Client: Which surface does this antibody Fv cover on the 23S rRNA-like protein from Sorangium cellulosum?

Target: MSNTDRPLLDHENLDAYRVAIEFLALSVQLLEEIPKERRELRLQLERAAMSLPLNIAEGAGKPSPADRARYHGIARGSAMECATLLDVSRIMGVVQSKDVEQGKRLLSRLAAMLTRMCR

Starting Fv: VH: EVQLVESGPALVKPTQTLTLTCSFSGFSLSTEVLGISWIRQPPGKALEWLALILLAEYINYITYSSSLKTRLTISKDTSKSQVVLTMTNMDPVDTATYYCARNPFSLEHLGVLFDLWGRGTLVTVSS VL: QPVLTQPPSASGTPGQRVTISCSGSSSYMGRVSISWYQQVPGTAPKLLIYGNNQRPSGVPDRFSGSKSATSASLAISGLQSEDEADYYCAADPGEFSFKAVFGGGTKLTVL

In silico complex, binder last:
């Protein structure tokens, strides 16, 4: 059980966090495939992917619905950025199409959850 | 009840492949991302992390200790509630107690590395 | 060169306070959080401290953790004979690699 004094977590936050962690794990695998000389691509993907679970967790800790929605909006923006970075990576030929497809399925599901949680 | 139980041979000859099974129970995989790690401890020596696999719905994420990655394979069968580790080309220096442990990657347990350990199983590699 | 360094041993007398250190480079320590595990001889490790300074339910408040730029510390106040055990620090795999790292361990003797 969590030892924090956070408000009671709802089911949507738990589901979104779970999908965000799965996408982060996929991103770690992809970063091992992307050549180190693609420094900007690697840094942007790393930053955007990490932003997903971090902003979901930050929002889950807020008592105000408006503050929660703001953090969920930030996470949704990061999900769109991740999708773009996956497309860029495929066009550059540094990742496999199957991994881009898997990642975009996770991001599509995540973006849908975050859109509902922003309202 | 939430449990982890290691099983496998107590004795292995040098050059043989070790196969260990971690049987888990009581996990809520539909609501949590959980990982299973393998950690070993030679008699009287320090803990050494070997590998992790996520029990994730959408991906098959695996990572290994860099020094041992060519000898290790980890897999899962969530329908049997099992994680399996194989380690090739065993040597007497690999004699150790092998543990499986749970990594909770959940919002409810932020910052917790290993929240549950099996009792361990001693594997002796004798020439 | 080990990523996390602990003294191999420590000792104290009942009722006293003892600290056990865990050192690493400033760049590494700045990116990770530290957990502490107690291992009583013949048993599996048990979580004592996570997130540098958080105690899970059931761990006595005489166990505490702290962290600075290059080191982490486990403090045990009111030392008791049952505290005689091995103590390990570990880096949280929340770092991007999902890989855990253990310190070398410290054997605590209660005199």
């Amino acid at each position: 059980m969590s030892n924090t004094d956070r408000p009671l977590l709802d089911h949507e936050n738990l589901d979104a966090y779970r999908v965000a962690i799965e996408f982060l794990a996929l991103s770690v695998q992809l970063l091992e495939e992307i050549p180190k000389e693609r420094r900007e691509l690697r840094l942007q993907l790393e930053r955007a992917a990490m932003s997903l679970p971090l902003n979901i967790a930050e929002g889950a800790g807020k008592p105000s619905p408006a503050d929660r929605a703001r953090y969920h909006g930030i996470a949704r923006g990061s999900a769109m950025e991740c999708a773009t970075l996956l497309d860029v990576s495929r066009i550059m030929g540094v990742v496999q199409s199957k991994d881009v497809e898997q990642g975009k399925r996770l991001l599509s599901r995540l973006a849908a959850m975050l859109t509902r949680m922003c309202r | 009840e939430v449990q982890l139980v290691e099983s496998g041979p107590a004795l292995v000859k040098p050059t043989q492949t070790l196969t260990l099974t971690c049987s888990f129970s009581g996990f809520s995989l539909s609501t949590e991302v959980l990982g299973i790690s393998w950690i070993r401890q030679p008699p009287g020596k320090a803990l050494e992390w070997l590998a992790l696999i996520l029990l994730a719905e959408y991906i098959n994420y695996i990572t290994y200790s860099s020094s041992l990655k060519t000898r290790l394979t980890i897999s899962k069968d969530t329908s049997k509630s099992q994680v399996v580790l194989t380690m090739t080309n065993m040597d007497p220096v690999d004699t150790a107690t092998y543990y499986c442990a749970r990594n909770p990657f959940s919002l409810e347990h932020l910052g917790v590395l290993f929240d549950l350990w099996g009792r361990g199983t001693l594997v002796t590699v004798s020439s | 060169q080990p990523v996390l360094t602990q003294p191999p041993s420590a000792s104290g007398t009942p009722g006293q306070r003892v600290t056990i250190s865990c050192s690493g480079s400033s760049s590494y320590m700045g990116r990770v959080s530290i957990s502490w595990y107690q291992q009583v001889p013949g048993t599996a490790p048990k979580l004592l401290i996570y997130g540098n300074n958080q105690r899970p339910s059931g761990v006595p408040d005489r166990f505490s953790g702290s962290k600075s730029a290059t080191s982490a510390s486990l403090a045990i106040s009111g030392l008791q004979s049952e505290d005689e055990a091995d103590y390990y620090c570990a880096a949280d795999p929340g770092e991007f690699s999902f890989k855990a790292v253990f310190g070398g361990g410290t054997k605590l003797t209660v005199l």

Consultant: A largely helical face, running along Y17 to Q29 and reaching M50 and R109. Nothing here is measured: structures and binding effects are all model predictions. Numbering is sequential along each chain, and residues without a chain name are the target's.

Client: Heavy-chain I59 rests against E22, A25 and Q102, while heavy-chain G111 has no steady contact. Is binding gained or reduced with I59→Y and G111→V?

Consultant: Gained, in the prediction, making this the running best. The tyrosine keeps those contacts, reaches L26, and adds a hydrogen bond to Q29 and a backbone one with E22. The valine makes no lasting contact, so the ring and hydroxyl probably matter more, though neither substitution is isolated.

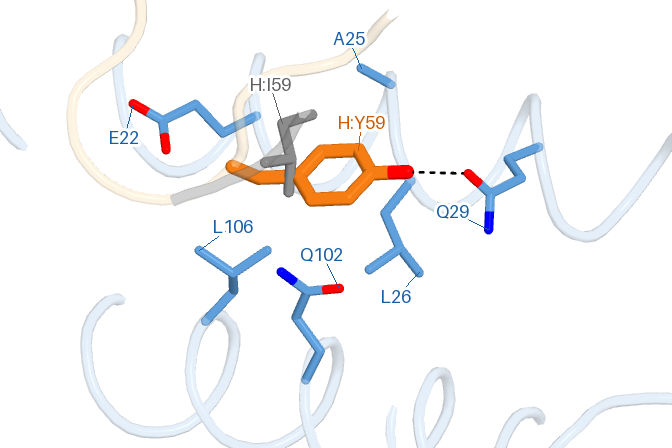
Heavy-chain I59→Y near E22, A25, L26 and Q29, with the old side chain gray, the new orange and target residues blue. These views use one predicted model apiece and draw its polar contacts as dashes; the text goes by what most predictions agree on, which may be fewer bonds.

Client: Heavy-chain L107 lies against Y17 and A57. If we make heavy-chain L107→P and Y59→S, do we lose affinity?

Consultant: Yes, predicted affinity falls. Proline keeps both contacts and adds L9, but serine touches only E22, probably being too short to span the helix face.

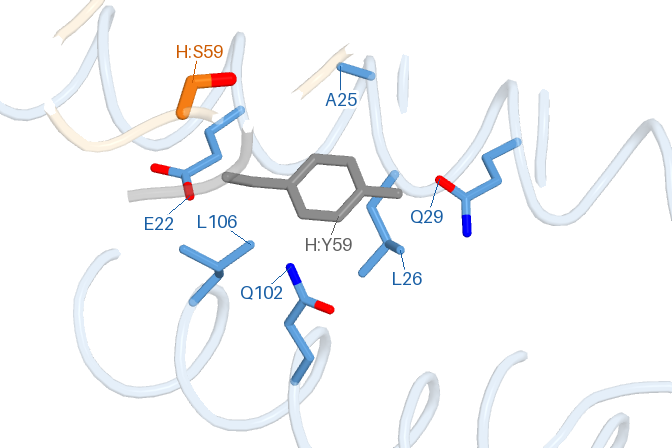
Heavy-chain Y59→S near E22, A25, L26 and Q29.

Client: Heavy-chain S30 makes a backbone hydrogen bond with R18, and heavy-chain Y58 meets V19, E22, L106 and R109. Does combining S30→T, Y58→L and heavy-chain Y59→S leave binding unchanged?

Consultant: No, modelled binding drops sharply. Threonine keeps the bond, but leucine only grazes the target and serine retains just E22. Losing both rings likely strips away much of the packing.

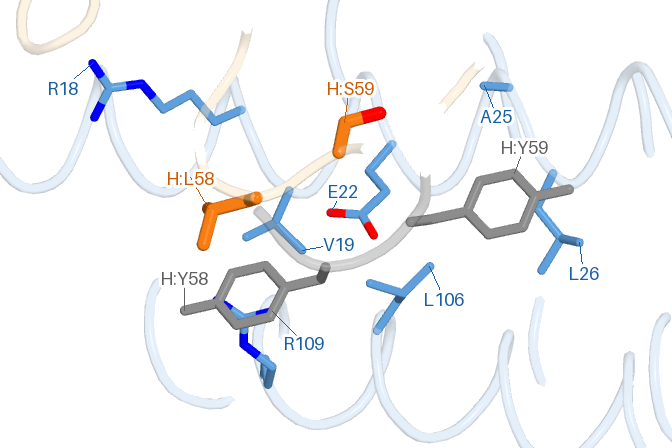
Heavy-chain Y58→L and Y59→S near V19, E22, L26 and R109.

Client: Heavy-chain F105 brushes Y17. Is binding gained or reduced with heavy-chain F105→L, S30→I and Y59→A?

Consultant: Greatly reduced, by prediction. No reliable pose emerges, so contacts cannot explain it, although alanine lacks tyrosine's reach.

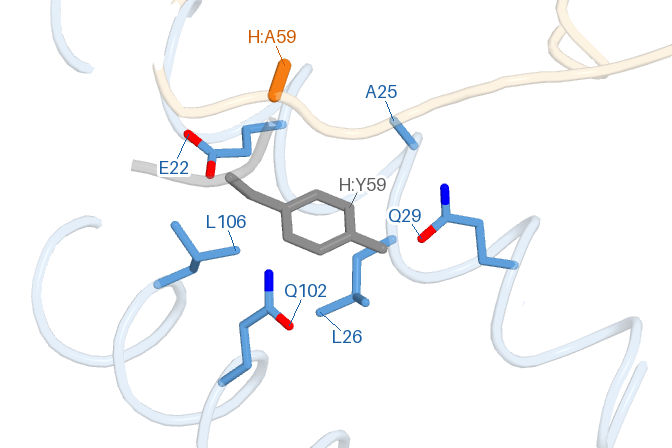
Heavy-chain Y59→A near A25, L26 and Q29.

Client: Light-chain R31 has no steady contact, and light-chain E95 sits near the like-charged E46. If we make R31→S, E95→R and heavy-chain Y59→I, do we lose affinity?

Consultant: Yes, computed affinity falls steeply. The new arginine forms a salt bridge with E46, but light-chain K99 loses its own with E32, and isoleucine holds only E22. The new charge pair apparently cannot compensate.

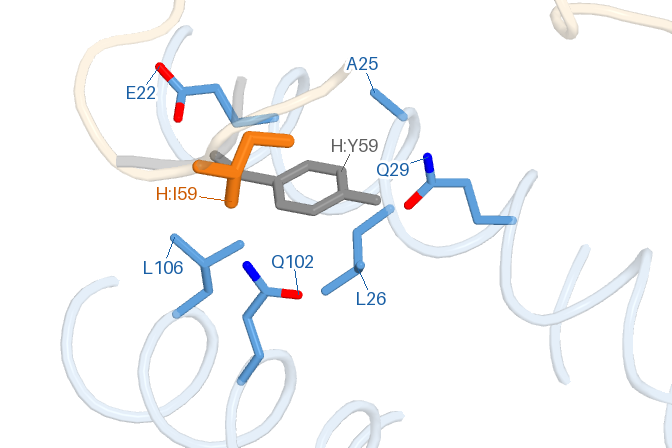
Heavy-chain Y59→I near E22, L26 and Q29.

Client: Heavy-chain L54 just reaches A25. Does pairing L54→I with heavy-chain Y58→V leave binding unchanged?

Consultant: No, expected binding is far weaker, with no dependable pose. Valine may be too short to stretch toward L106 and R109.

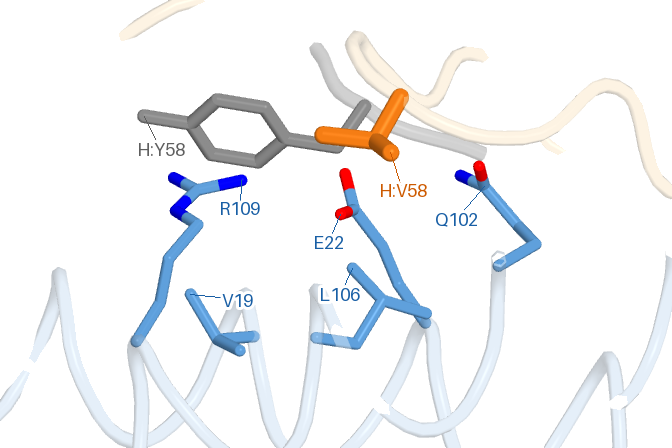
Heavy-chain Y58→V near V19, L106 and R109.

Client: Heavy-chain E57 has a backbone hydrogen bond with E22. Is binding gained or reduced with heavy-chain E57→S, Y59→S and L107→P?

Consultant: Heavily reduced in the model, and the pose is uncertain. The latter two substitutions cost less on their own, suggesting the glutamate helps support this loop.

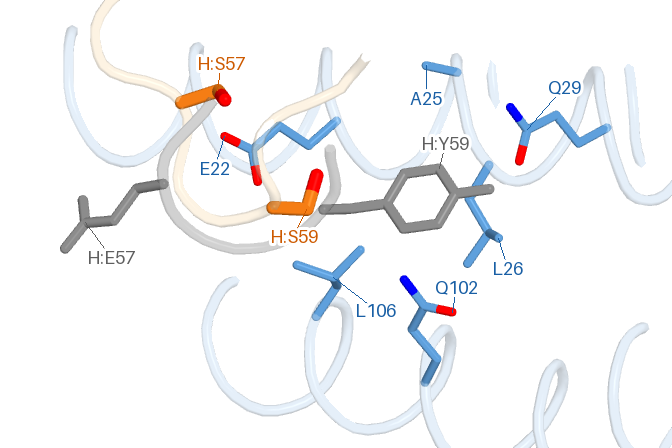
Heavy-chain Y59→S and E57→S near E22, A25 and Q102.

Client: Heavy-chain A56 touches E22, and light-chain F98 covers L24, A25 and V28. If we make A56→T and F98→N, do we lose affinity?

Consultant: Yes, a great deal, the model predicts. The pose shifts, and threonine still touches E22, but asparagine only skims V28. A small polar amide probably suits this hydrophobic patch poorly.

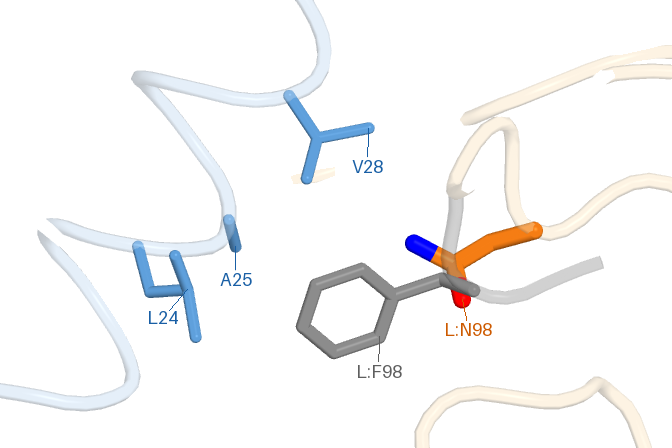
Light-chain F98→N near L24, A25 and V28.

Client: Light-chain K99 forms a salt bridge with E32. Does combining K99→R with heavy-chain Y58→Q and Y59→T leave binding unchanged?

Consultant: No, predicted binding plunges, leaving no trustworthy pose. Arginine preserves the charge, so I suspect the missing rings.

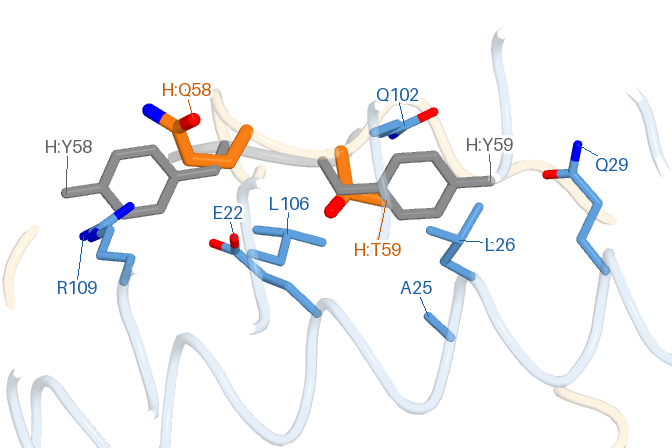
Heavy-chain Y58→Q and Y59→T near E22, Q29 and R109.

Client: Heavy-chain V33 sits against Y17, R18 and I21. Is binding gained or reduced with heavy-chain V33→I, Y58→N and Y59→F?

Consultant: Much reduced, as modelled, without a credible pose. Phenylalanine lacks the hydroxyl for Q29, but with the neighboring ring also gone, its share is unknown.

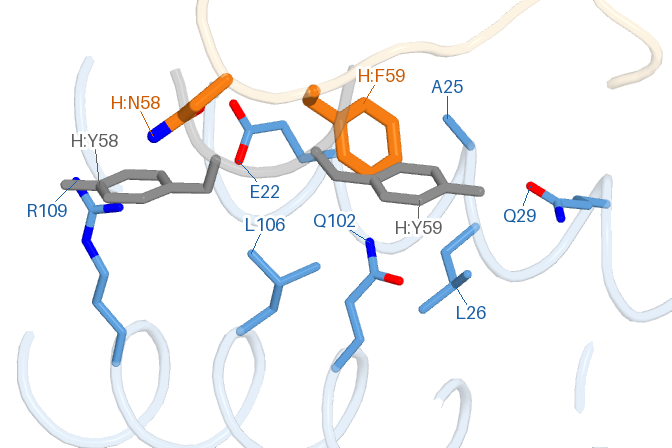
Heavy-chain Y59→F and Y58→N near E22, Q29 and R109.

Client: If we make heavy-chain Y59→T and L107→V with light-chain F98→L, do we lose affinity?

Consultant: Yes, expected affinity drops a long way. All three side chains shrink, but the pose is too doubtful to single one out.

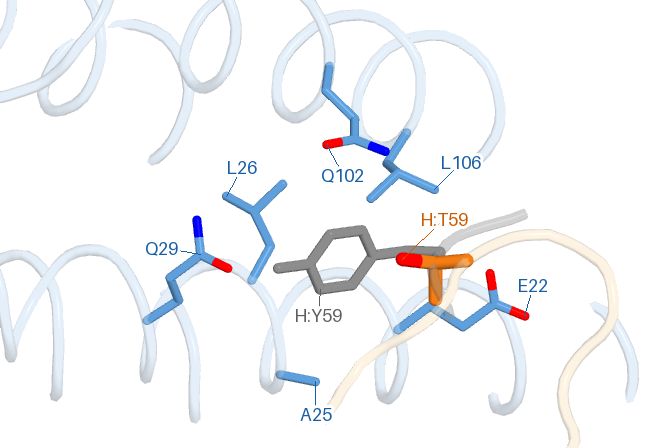
Heavy-chain Y59→T, laid onto the earlier design's pose, near A25, L26 and Q29.

Client: Heavy-chain S106 makes a backbone hydrogen bond with Y17. Does combining S106→I, heavy-chain Y59→T and light-chain E95→R leave binding unchanged?

Consultant: No, computed binding goes far down, with no convincing pose to interpret. The first design's substitutions still define the running best.

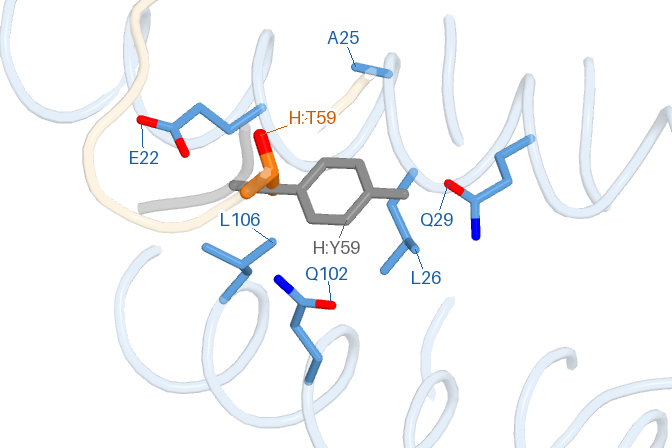
Heavy-chain Y59→T near E22, L26 and Q102.

Client: Heavy-chain H109 grazes Y17, and light-chain D92 has no steady contact. Is binding gained or reduced with H109→Y, D92→G and, beside E22, heavy-chain A56→L?

Consultant: Gained, by prediction, and all three enter the running best. Only the new leucine holds a contact, still with E22. The pose shifts: heavy-chain L107 trades A57 for P53 and L54, and heavy-chain Y61 reaches V28. Better hydrophobic seating may help, though a similar shift accompanied the earlier loss with light-chain F98→N.

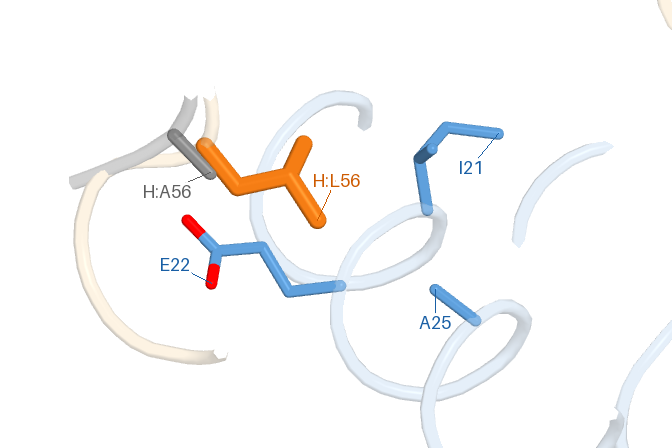
Heavy-chain A56→L near I21, E22 and A25.

Client: Heavy-chain Y61 now covers A25, V28 and Q29, and light-chain F98 meets A25 and V28. If we make Y61→M, F98→Y and heavy-chain E57→Q, do we lose affinity?

Consultant: Yes, modelled affinity falls sharply. Glutamine keeps the backbone bond with E22, but methionine loses V28, and both light-chain Y98 and heavy-chain Y59 lack contact with A25. Thinner coverage of this patch is a plausible cause.

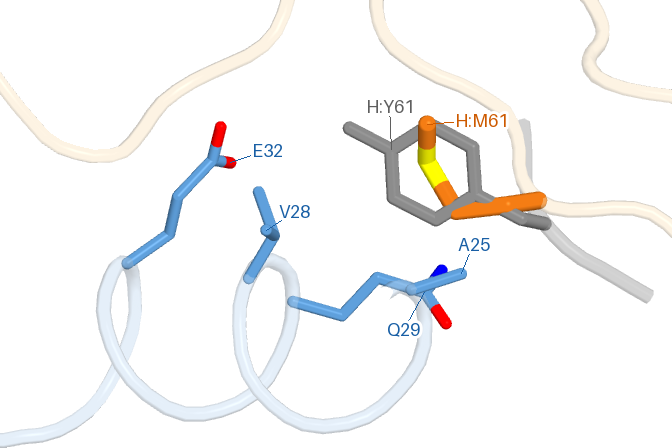
Heavy-chain Y61→M near A25, V28 and Q29.

Client: Heavy-chain L113 touches T4, and light-chain K99 now hardly reaches E32. Does pairing L113→D with K99→R leave binding unchanged?

Consultant: No, predicted binding goes down. Arginine makes a salt bridge with E32, but aspartate loses T4. An exposed charge pair may not repay the lost packing.

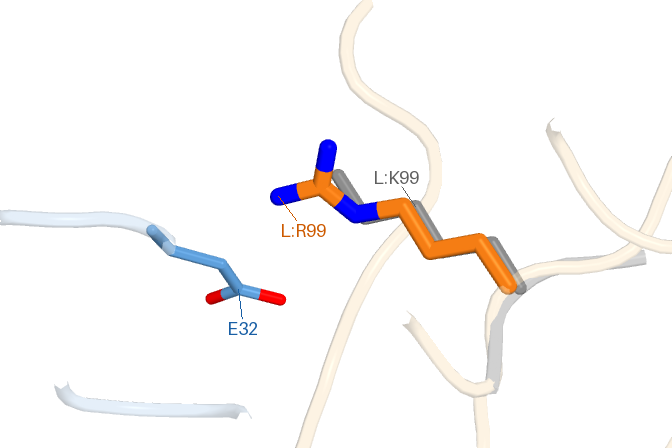
Light-chain K99→R near E32.

Client: Heavy-chain D115 brushes S2 and N3. Is binding gained or reduced with heavy-chain D115→G, Y59→D and Y61→H?

Consultant: Greatly reduced, the model says. Aspartate hydrogen-bonds to Q102 and histidine to the A25 backbone, but they give up L26 and V28 respectively, and glycine has no steady contact. Polar bonds seem a poor exchange for broad packing here.

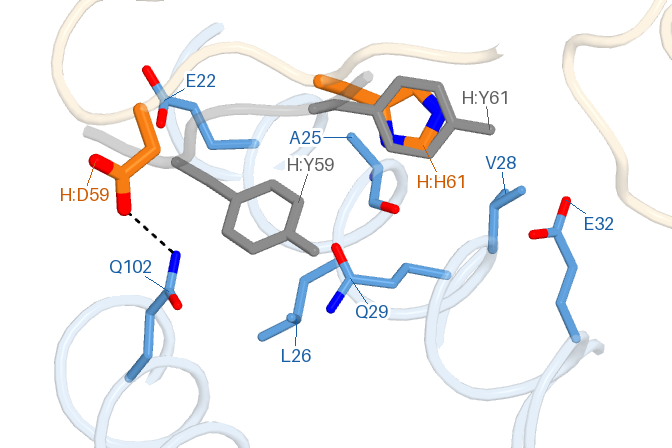
Heavy-chain Y59→D and Y61→H near A25, L26, V28 and Q102.

Client: Heavy-chain L34 and N103 have no steady contacts. If we make L34→I, N103→R and light-chain F98→L, do we lose affinity?

Consultant: No, we gain it in the prediction, and all three are kept. Leucine retains V28, while heavy-chain F105 takes up A25 and heavy-chain T31 reaches L14. The other two substitutions stay off the target and may reshape the loops. Light-chain F98→L also appeared in a much weaker design, so its effect is unresolved.

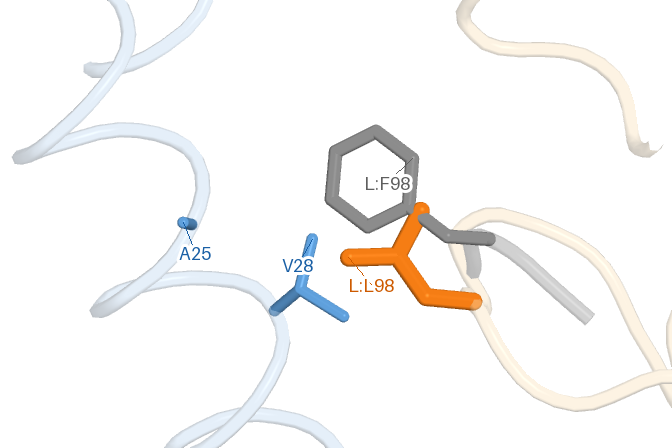
Light-chain F98→L near A25 and V28.

Client: Which design is best overall?

Consultant: That last one, with a confidently modelled interface and predicted binding far above the start.

Final Fv: VH: EVQLVESGPALVKPTQTLTLTCSFSGFSLSTEVIGISWIRQPPGKALEWLALILLLEYYNYITYSSSLKTRLTISKDTSKSQVVLTMTNMDPVDTATYYCARRPFSLEYLVVLFDLWGRGTLVTVSS VL: QPVLTQPPSASGTPGQRVTISCSGSSSYMGRVSISWYQQVPGTAPKLLIYGNNQRPSGVPDRFSGSKSATSASLAISGLQSEDEADYYCAAGPGEFSLKAVFGGGTKLTVL

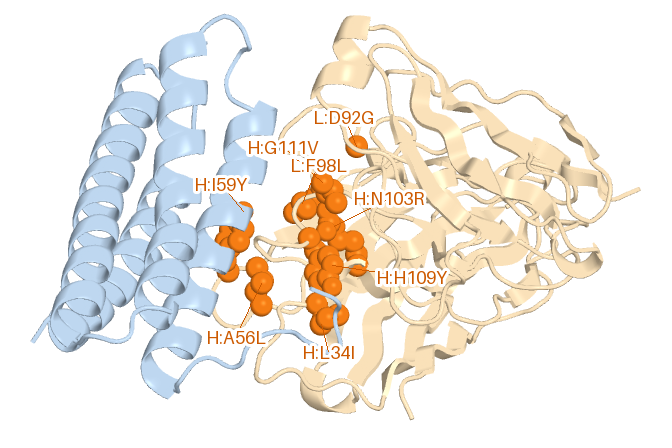
The final complex, target pale blue and binder pale orange, with side chains that differ from the start as orange spheres.

Client: What does this target want from a binder?

Consultant: The predictions favor three tyrosines in the second heavy-chain binding loop: Y58 across V19, E22, L106 and R109, Y59 across A25 and L26 with a hydrogen bond to Q29, and Y61 over V28. Every design replacing one fares worse, though always with other substitutions present. Backbone hydrogen bonds from this loop to E22 complete the grip.

Around that core, they favor hydrophobic side chains: heavy-chain F105 on I21, L24 and A25, heavy-chain L107 on Y17, P53 and L54, light-chain F96 on L24 and M50, and leucine or phenylalanine at light-chain 98 on V28. They argue against shrinking the tyrosines, putting small polar groups over the A25 and V28 patch, or giving up packing for salt bridges with E32 or E46.